# Mutating an antibody Fv against a bacterial acyl-CoA thioesterase

The target, a bacterial acyl-CoA thioesterase: MMDNNSNSYVTIELPVQWGDMDAAQHVNNTVYLRWIESARIQMFRKMQEGKLEFGKIIPILAWQDCKYIFPVTFPDQVIITVDVIELLEDRILCEGKIHSKKHERIVAISKTLLVAFDREESKKQQLPQKWTKSLTDFYGSSILK

The starting Fv, with its heavy and light chains each numbered sequentially: VH: QVQLQQPGTDLVKPGASVKLSCKASGYEIYLSAMHWVKQRPGQGLEWIGNIWLISGDPNQNEKFKNKATLTVDKSSSTAYMHLSSLTSEDSAVYYCAIRNQENYYWGQGTTLTVSS VL: DIVMTQSQKFMSTSVGDRVSVTCKASQNVGSFLAWYQQKPGQSPKALIYSASKRHSGVPDRFTGSGSGTDFTLTISDVQSEDLTEYFCEQYNNLPLTFGGGTKLEIK

A model of the two together, with the target as the first chain:
């Protein structure tokens, strides 16, 4: 029985490194995307019952945006969450959020569109049922459109 | 909207221990840190420490390292502060508070009386 | 620890006046400074964050200013409900520290 779900599908924490900052003395915008990627990798592990090995169907990033809300500096810790906001038979739209522990606020929101890609036949494919089952078990079957 | 729920009073004897609670509710509250603040009668405010509701990671004021222990029950979004070896110096109002995206929310406070 | 000093413990004012409460940090805290109002028997109420930004629902008569080490809370057109106590807090460094408070009293 699922609890009333107030938690994200994935949540991770990462330290801000001194070297993440650029000459403007703030964390570079590309690092925010790397943090989102780290959380997305944990999402794939969860969808695959803890394993990162992919078969012939792999997730390909088709599109990504990021809204930068607040500058992050060293030292800090960031909390990154990833949730699915739209699920189709062949694609997943994710929303990533980054929270600064030092500033106690959201600092970025990112959307990422993932498509299933058959790397042997080099074409788009349906999402594996293992992935969609994990997501529908978490969000409920109505997430799948 | 964030809401913080604390018991109103507690009366304890010197040398005892007490566990104060603060239940948080609100959208994405688990991403917040719960702060604890002490205020003795007619005195200013002292920051005791905080604890992250998501991880249970605490940061404590060195003054309170041997007095207060902060914990969290993640499933209920309830933070706890355990105060040990109570003396009259520990008689105070203890507030919990959350900063959430530059908004600050305070509980009503628990008045602790340590009476010999 | 960063020491926050509110040099005046009490200030006398009248309804309709303009009054300024000061706060000094022992070292640079940038703009990481908050102001709180506290009425007797109540929990603190946040007024100002980031030195100069009002929290939602705080009346326009409350204005924060300053940066670094010297900060001011200004109350224009003082109302009778404003005759209470005000604290500053720095949140640049752990441990978080508060000023000793300034009580506004009727003249």
């Amino acid at each position: 029985m699922m609890d009333n779900n107030s938690n994200s599908y994935v949540t991770i924490e990462l330290p801000v490194q001194w070297g993440d900052m650029d000459a403007a003395q703030h964390v570079n915008n590309t690092v925010y995307l790397r943090w989102i990627e780290s959380a997305r990798i944990q999402m794939f592990r969860k969808m695959q019952e803890g394993k990162l090995e992919f078969g012939k169907i792999i997730p390909i990033l088709a599109w990504q945006d990021c809204k930068y809300i607040f500058p992050v500096t060293f030292p800090d810790q960031v909390i990154i969450t990833v949730d699915v906001i739209e699920l189709l038979e062949d694609r997943i739209l994710c929303e990533g959020k980054i929270h600064s522990k030092k500033h106690e606020r959201i600092v970025a929101i990112s959307k990422t569109l993932l498509v299933a890609f058959d790397r042997e036949e080099s074409k788009k494919q349906q999402l594996p049922q293992k992935w969609t089952k994990s997501l529908t078990d978490f969000y409920g079957s109505s997430i799948l459109k | 909207q964030v809401q913080l729920q604390q018991p109103g009073t507690d009366l304890v004897k010197p040398g005892a221990s007490v566990k104060l609670s603060c239940k948080a509710s609100g959208y994405e509250i688990y991403l917040s840190a719960m702060h604890w603040v002490k205020q003795r009668p007619g005195q200013g405010l002292e920051w005791i420490g905080n604890i992250w509701l998501i991880s249970g990671d605490p940061n404590q004021n060195e003054k309170f390292k041997n007095k207060a222990t902060l914990t969290v029950d993640k499933s209920s979004s309830t933070a706890y502060m355990h105060l040990s070896s109570l003396t009259s110096e520990d008689s105070a109002v203890y507030y919990c508070a959350i900063r959430n995206q530059e908004n600050y929310y305070w509980g009503q406070g628990t008045t602790l009386t340590v009476s010999s | 620890d960063i020491v926050m000093t509110q040099s005046q413990k009490f200030m006398s004012t009248s309804v309709g006046d303009r009054v300024s409460v000061t706060c000094k940090a022992s070292q640079n805290v940038g703009s990481f400074l908050a102001w709180y109002q506290q009425k007797p028997g109540q929990s603190p109420k946040a007024l100002i964050y980031s030195a100069s930004k009002r929290h939602s629902g705080v009346p326009d008569r409350f204005t924060g200013s300053g940066s670094g080490t010297d900060f001011t809370l200004t109350i224009s057109d003082v109302q009778s409900e404003d005759l209470t106590e005000y604290f500053c807090e720095q949140y640049n460094n752990l441990p978080l520290t508060f000023g000793g408070g300034t009580k506004l009293e009727i003249k």

Every structure and binding outcome here is predicted by computation, and none has been measured.

1. Does glutamate in place of heavy Arg99 leave binding intact? No, it is predicted to impair binding severely. In the starting design this CDR-H3 arginine lies against target Glu104 and forms a salt bridge with it. The mutant cannot be placed reliably on the target, so its contacts are unknown. The likely trouble is that reversing the charge turns an attraction to Glu104 into a repulsion. The starting design is kept.

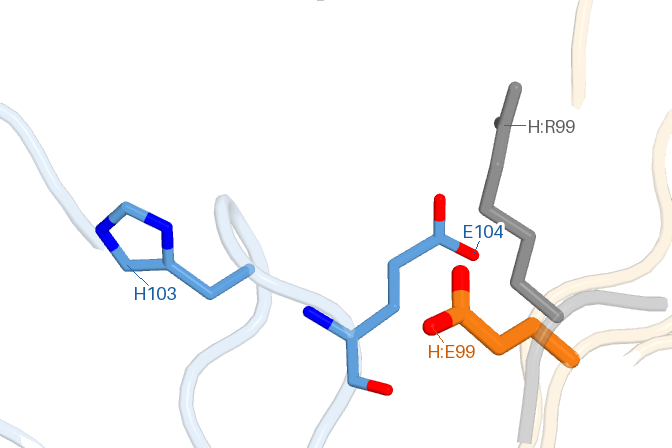
Glutamate (orange) in place of heavy Arg99 (gray), laid onto the earlier design's pose, with target His103 and Glu104 in blue. Throughout, dashed lines are the polar contacts of just the one model drawn; the text goes by what most predictions agree on, which may be fewer bonds.

2. Might the mutant with isoleucine in place of heavy Ala33 be expected to bind more poorly? Yes, much poorer binding is expected. The small CDR-H1 alanine only grazes target Glu104, and with isoleucine no dependable complex emerges. Heavy His35, Trp52 and Arg99 all gather around that same glutamate, so a bulky, branched side chain may crowd them. A residue with little contact can still matter for the room it leaves. Ala33 stays.

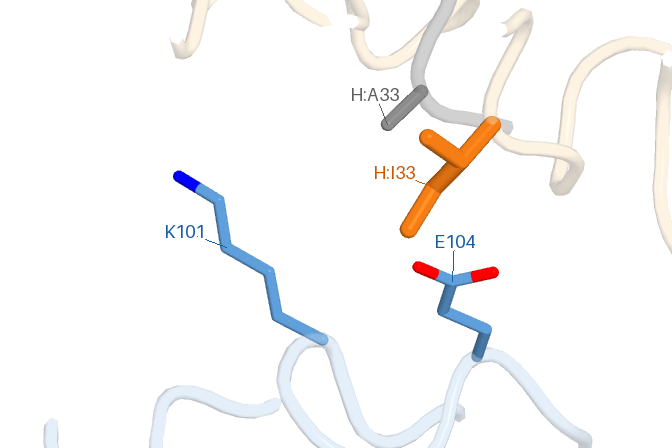
Isoleucine in place of heavy Ala33, with target Lys101 and Glu104.

3. Up, down, or flat: binding with arginine in place of heavy Asn100 and serine in place of light Asn92? Up, by prediction. In CDR-H3, the arginine brushes target Glu104 as lightly as the asparagine does. In CDR-L3, the serine gives up a faint contact with target Lys102. Elsewhere, heavy Leu31 settles against target His99 and heavy Gln101 gains a hydrogen bond to the backbone of target Ile106, while heavy Tyr30 loses its packing with target Ser6. The benefit may come from these indirect adjustments, and neither mutation can be credited alone. Both are carried forward.

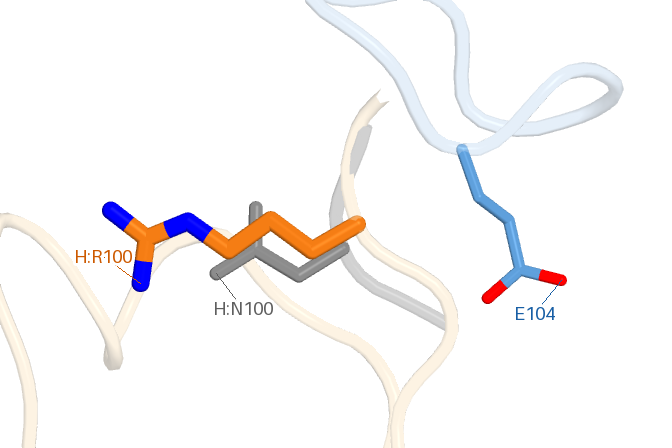
Arginine in place of heavy Asn100, with target Glu104.

4. Does binding survive tryptophan in place of heavy Arg99 together with threonine in place of light Ser92? No, predicted binding falls sharply. In the best design so far, Arg99 sits only loosely by target His103 and Glu104, and Ser92 has no consistent partner. The mutant yields no trustworthy structure. The two effects cannot be separated, but the first mutant casts suspicion on the tryptophan, a rigid ring with no positive charge to offer Glu104. Neither mutation is kept.

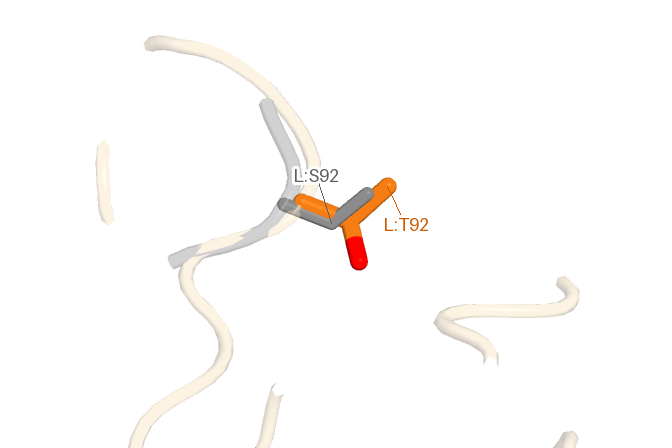
Threonine in place of light Ser92, laid onto the earlier design's pose, with no target residue close enough to draw.

5. Should aspartate in place of heavy Gln101 be expected to weaken binding? No; this mutant is predicted to bind better. Both CDR-H3 residues pair backbone to backbone with target Glu104 and hydrogen bond to the backbone of target Ile106. The shorter aspartate loses the glutamine's packing against target Arg105 and Ile106 in this model, so the contacts do not explain the gain. A less flexible side chain might pay a smaller price for being held in place. Asp101 is adopted.

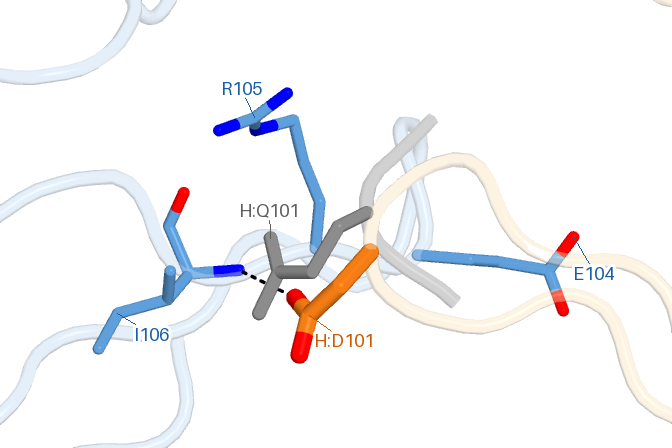
Aspartate in place of heavy Gln101, with target Glu104, Arg105 and Ile106.

6. Does binding rise, fall or stay flat with aspartate in place of heavy Glu102? It is predicted to stay about flat. Either acid at this CDR-H3 position forms a salt bridge with target Arg105, whose long side chain can presumably accommodate a partner one carbon shorter. The best design so far keeps Glu102.

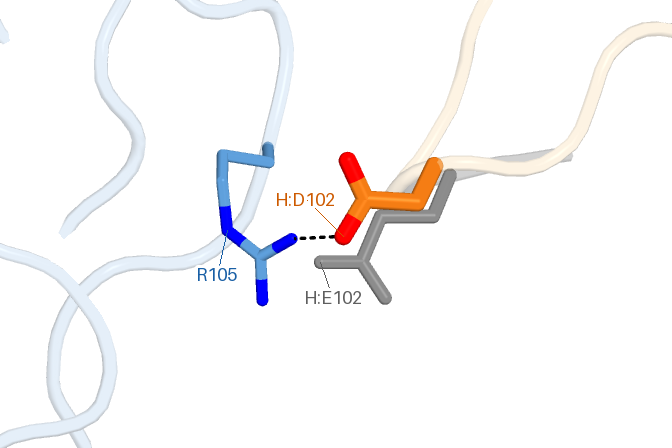
Aspartate in place of heavy Glu102, with target Arg105.

7. Does glutamine in place of heavy Glu28 leave binding intact? Yes, and it is predicted to improve it. The CDR-H1 glutamate forms a salt bridge with target Lys97 but also lies near the negative charge of target Asp83. Neutral glutamine has neither interaction and hydrogen bonds to target Ser8 instead. Heavy Tyr27 also loses a hydrogen bond to Lys97. Relief from repulsion and the new bond apparently outweigh these losses, suggesting that a salt bridge can be a poor bargain on a patch of mixed charge. Gln28 is carried forward.

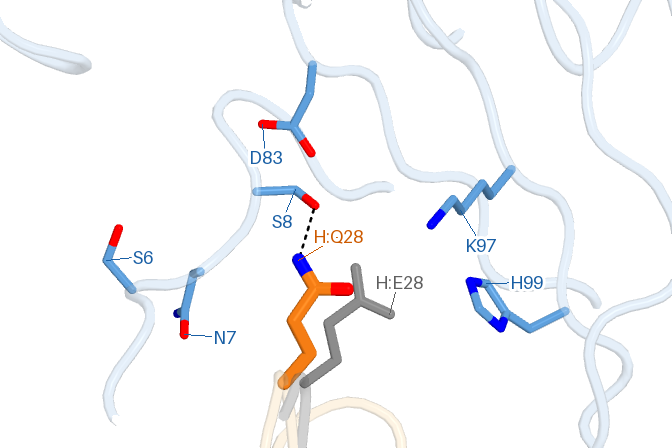
Glutamine in place of heavy Glu28, with target Ser8, Asp83 and Lys97 among the residues drawn.

8. Might the mutant with histidine in place of heavy Ile54 bind more poorly? No; similar binding is expected. The CDR-H2 isoleucine rests on target Thr11 and Ile79, both in strands. Histidine keeps the contact with Ile79 and exchanges the one with Thr11 for a hydrogen bond to target Glu13. This looks like an even trade of nonpolar packing for a polar bond, and Ile54 remains.

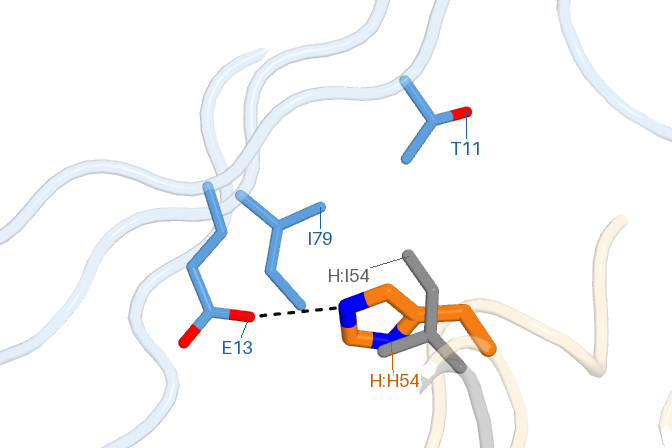
Histidine in place of heavy Ile54, with target Thr11, Glu13 and Ile79.

9. Up, down, or flat: binding with aspartate in place of heavy Ser55 and histidine in place of heavy Asp101? Far down, in the prediction. Ser55, in CDR-H2, only skims target Glu13 and Lys101. Aspartate there gains a salt bridge with Lys101 but brings a like charge close to Glu13, although heavy Asp57 sheds its own unfavorable approach to that glutamate. In the best design so far, Asp101 leans on target Arg105. Histidine preserves this and the backbone pairing with target Glu104, but loses the hydrogen bond to the backbone of target Ile106. Either mutation could be responsible, and both are dropped.

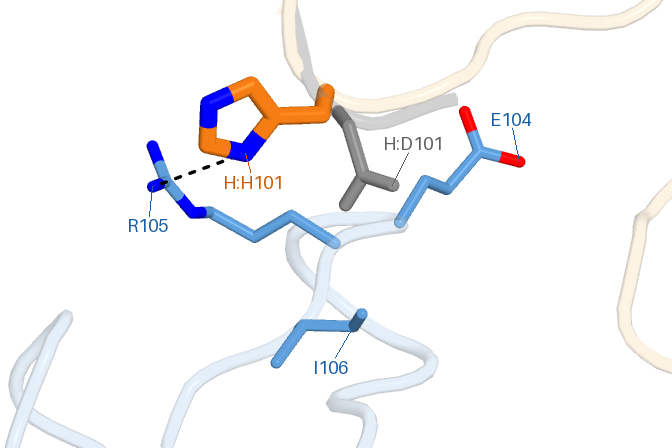
Histidine in place of heavy Asp101, with target Glu104, Arg105 and Ile106.

10. Is binding preserved with valine in place of heavy Tyr30? No, a large loss is predicted. This CDR-H1 tyrosine lies against target Asn7 and Thr11, and hydrogen bonds to both Thr11 and the backbone of target Ser8. Valine manages only a glancing contact with Asn7, and the Fv shifts on the target. It probably lacks both the reach and the hydroxyl needed to anchor this loop. Tyr30 stays.

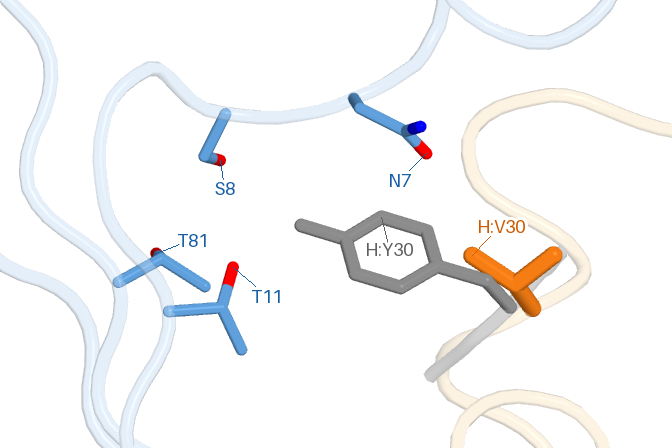
Valine in place of heavy Tyr30, with target Asn7, Ser8, Thr11 and Thr81.

11. Would arginine in place of heavy Tyr27 be expected to weaken binding? No; modelled binding is about the same. This CDR-H1 tyrosine scarcely reaches target Asp3, so there seems little to lose. The arginine comes near the like charge of target Lys97 without evident cost, perhaps because solvent screens the repulsion. The best design so far is unchanged.

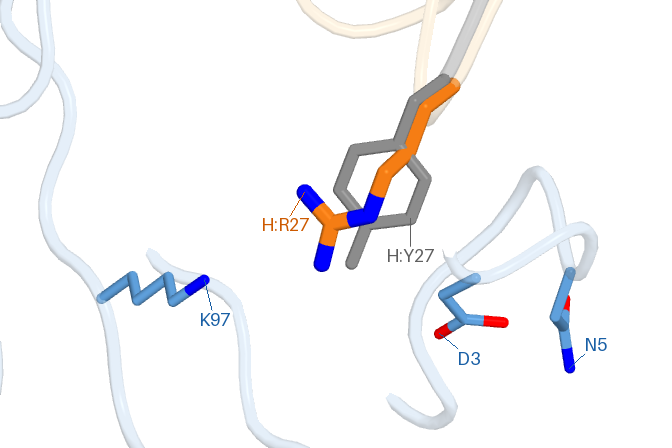
Arginine in place of heavy Tyr27, with target Asp3, Asn5 and Lys97.

12. Which way does binding move, if at all, with phenylalanine in place of heavy Tyr30 and serine in place of heavy Ala33? Steeply down, by prediction. Phenylalanine still meets target Asn7 but loses the packing with target Thr11 and the hydrogen bonds to it and target Ser8. Serine gains a hydrogen bond to target Glu104, while heavy Asp101 loses its packing with target Arg105. The missing tyrosine hydroxyl is a plausible cause and fits the valine result. However, heavy position 33 also appears sensitive, so the blame cannot be assigned. Both mutations are discarded.

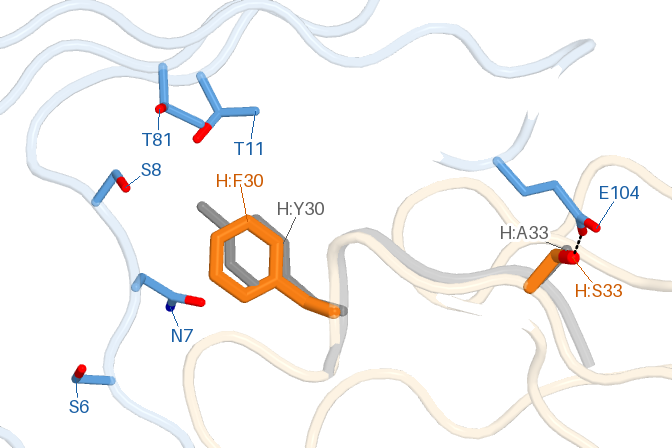
Phenylalanine in place of heavy Tyr30 and serine in place of heavy Ala33, with target residues including Asn7, Ser8, Thr11 and Glu104.

13. Does aspartate in place of heavy Ala33 leave binding intact? No, it is expected to damage binding badly. The alanine is just within reach of target Glu104, and the mutant has no reliable bound arrangement to inspect. Repulsion between the two acids is likely, but since uncharged isoleucine also fares badly, added size may be enough. Ala33 is retained.

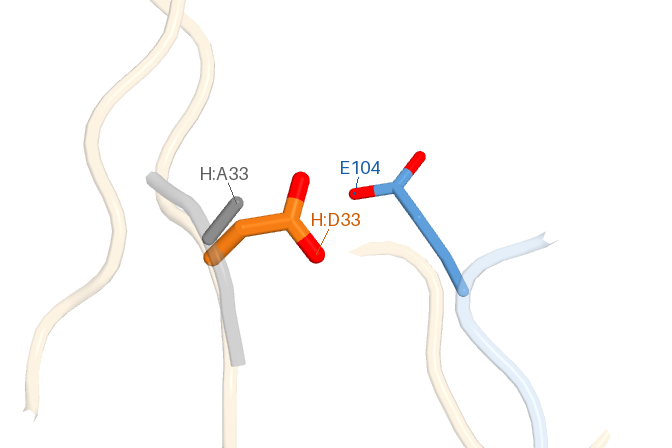
Aspartate in place of heavy Ala33, laid onto the earlier design's pose, with target Glu104.

14. Might the mutant with glutamate in place of heavy Tyr27 and asparagine in place of heavy Ser55 bind more poorly? No; it is predicted to bind similarly. The glutamate loses the tyrosine's slight contact with target Asp3 and finds no lasting partner. The asparagine hydrogen bonds to target Glu13, which serine only brushes. A neutral amide thus seems acceptable beside that acid, although the pair brings no net gain. Neither mutation is carried forward.

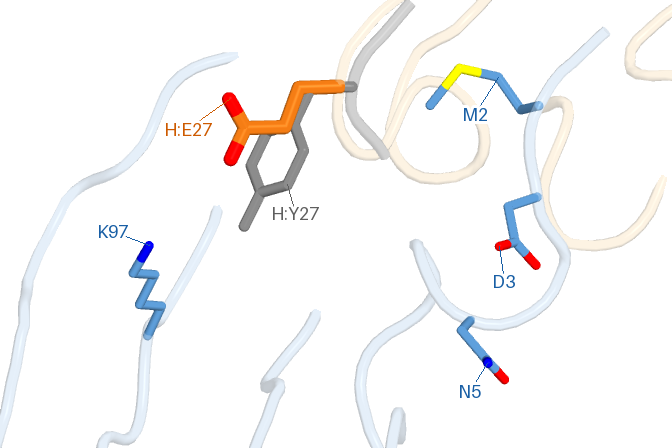
Glutamate in place of heavy Tyr27, with target Met2, Asp3, Asn5 and Lys97.

15. Up, down, or flat: binding with tryptophan in place of heavy Tyr27 and asparagine in place of heavy Asp101? Essentially flat, as computed. Where tyrosine grazes target Asp3, tryptophan lies against target Ser6, and heavy Arg99 gains packing with target Glu104. Asparagine reproduces the aspartate's contacts with target Glu104, Arg105 and Ile106. This suggests that a short, hydrogen-bonding side chain matters more here than charge, though the two mutations could offset each other. Neither is adopted.

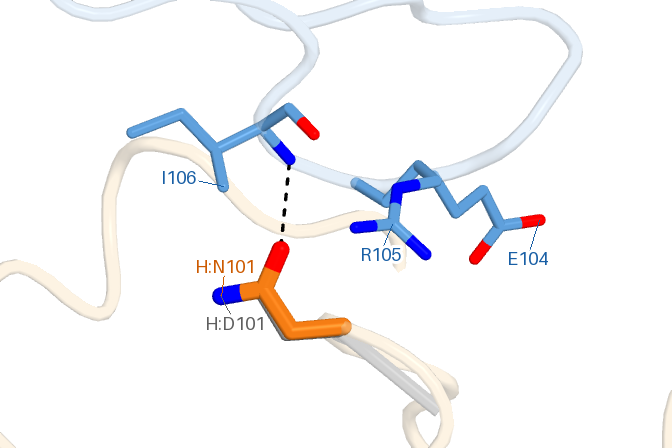
Asparagine in place of heavy Asp101, with target Glu104, Arg105 and Ile106.

The best design overall is mutant 7: VH: QVQLQQPGTDLVKPGASVKLSCKASGYQIYLSAMHWVKQRPGQGLEWIGNIWLISGDPNQNEKFKNKATLTVDKSSSTAYMHLSSLTSEDSAVYYCAIRRDENYYWGQGTTLTVSS VL: DIVMTQSQKFMSTSVGDRVSVTCKASQNVGSFLAWYQQKPGQSPKALIYSASKRHSGVPDRFTGSGSGTDFTLTISDVQSEDLTEYFCEQYSNLPLTFGGGTKLEIK

It has arginine in place of heavy Asn100, aspartate in place of heavy Gln101, glutamine in place of heavy Glu28 and serine in place of light Asn92. Its interface is modelled with confidence, and it is predicted to bind far better than the starting Fv.

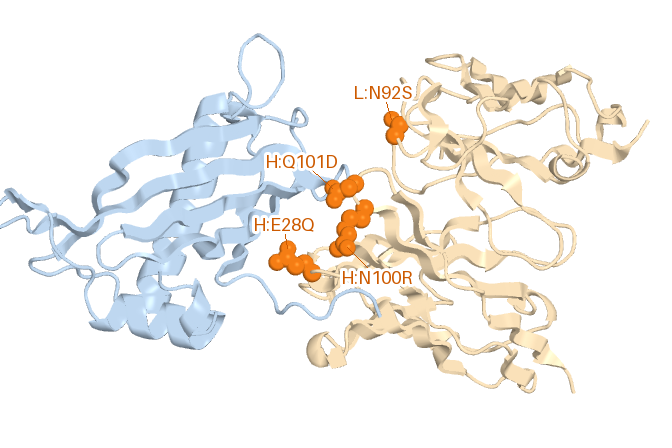
The whole final complex, with the target in pale blue, the Fv in pale orange and the side chains that differ from the start as orange spheres.

The predictions favor an interface carried mainly by the heavy chain and centered on target Glu104. That acid takes a salt bridge from heavy Arg99, a hydrogen bond from heavy His35 and aromatic packing from heavy Trp52, with a small alanine at heavy 33 alongside. Heavy 101 favors a short polar residue that bonds to the target backbone, and either acid at heavy 102 pairs with target Arg105.

Near the target's N-terminus, the predictions favor tyrosine at heavy 30 and neutral glutamine over glutamate at heavy 28. Heavy Leu31 and Ile54 cover the target's strands and light Phe32 meets target His103, though of these only Ile54 is varied, and it tolerates histidine. Heavy 27 accepts very different side chains.

The changes to avoid, by prediction, are removing the positive charge at heavy 99, adding bulk or an acid at heavy 33, giving up the tyrosine at heavy 30, and combining aspartate at heavy 55 with histidine at heavy 101.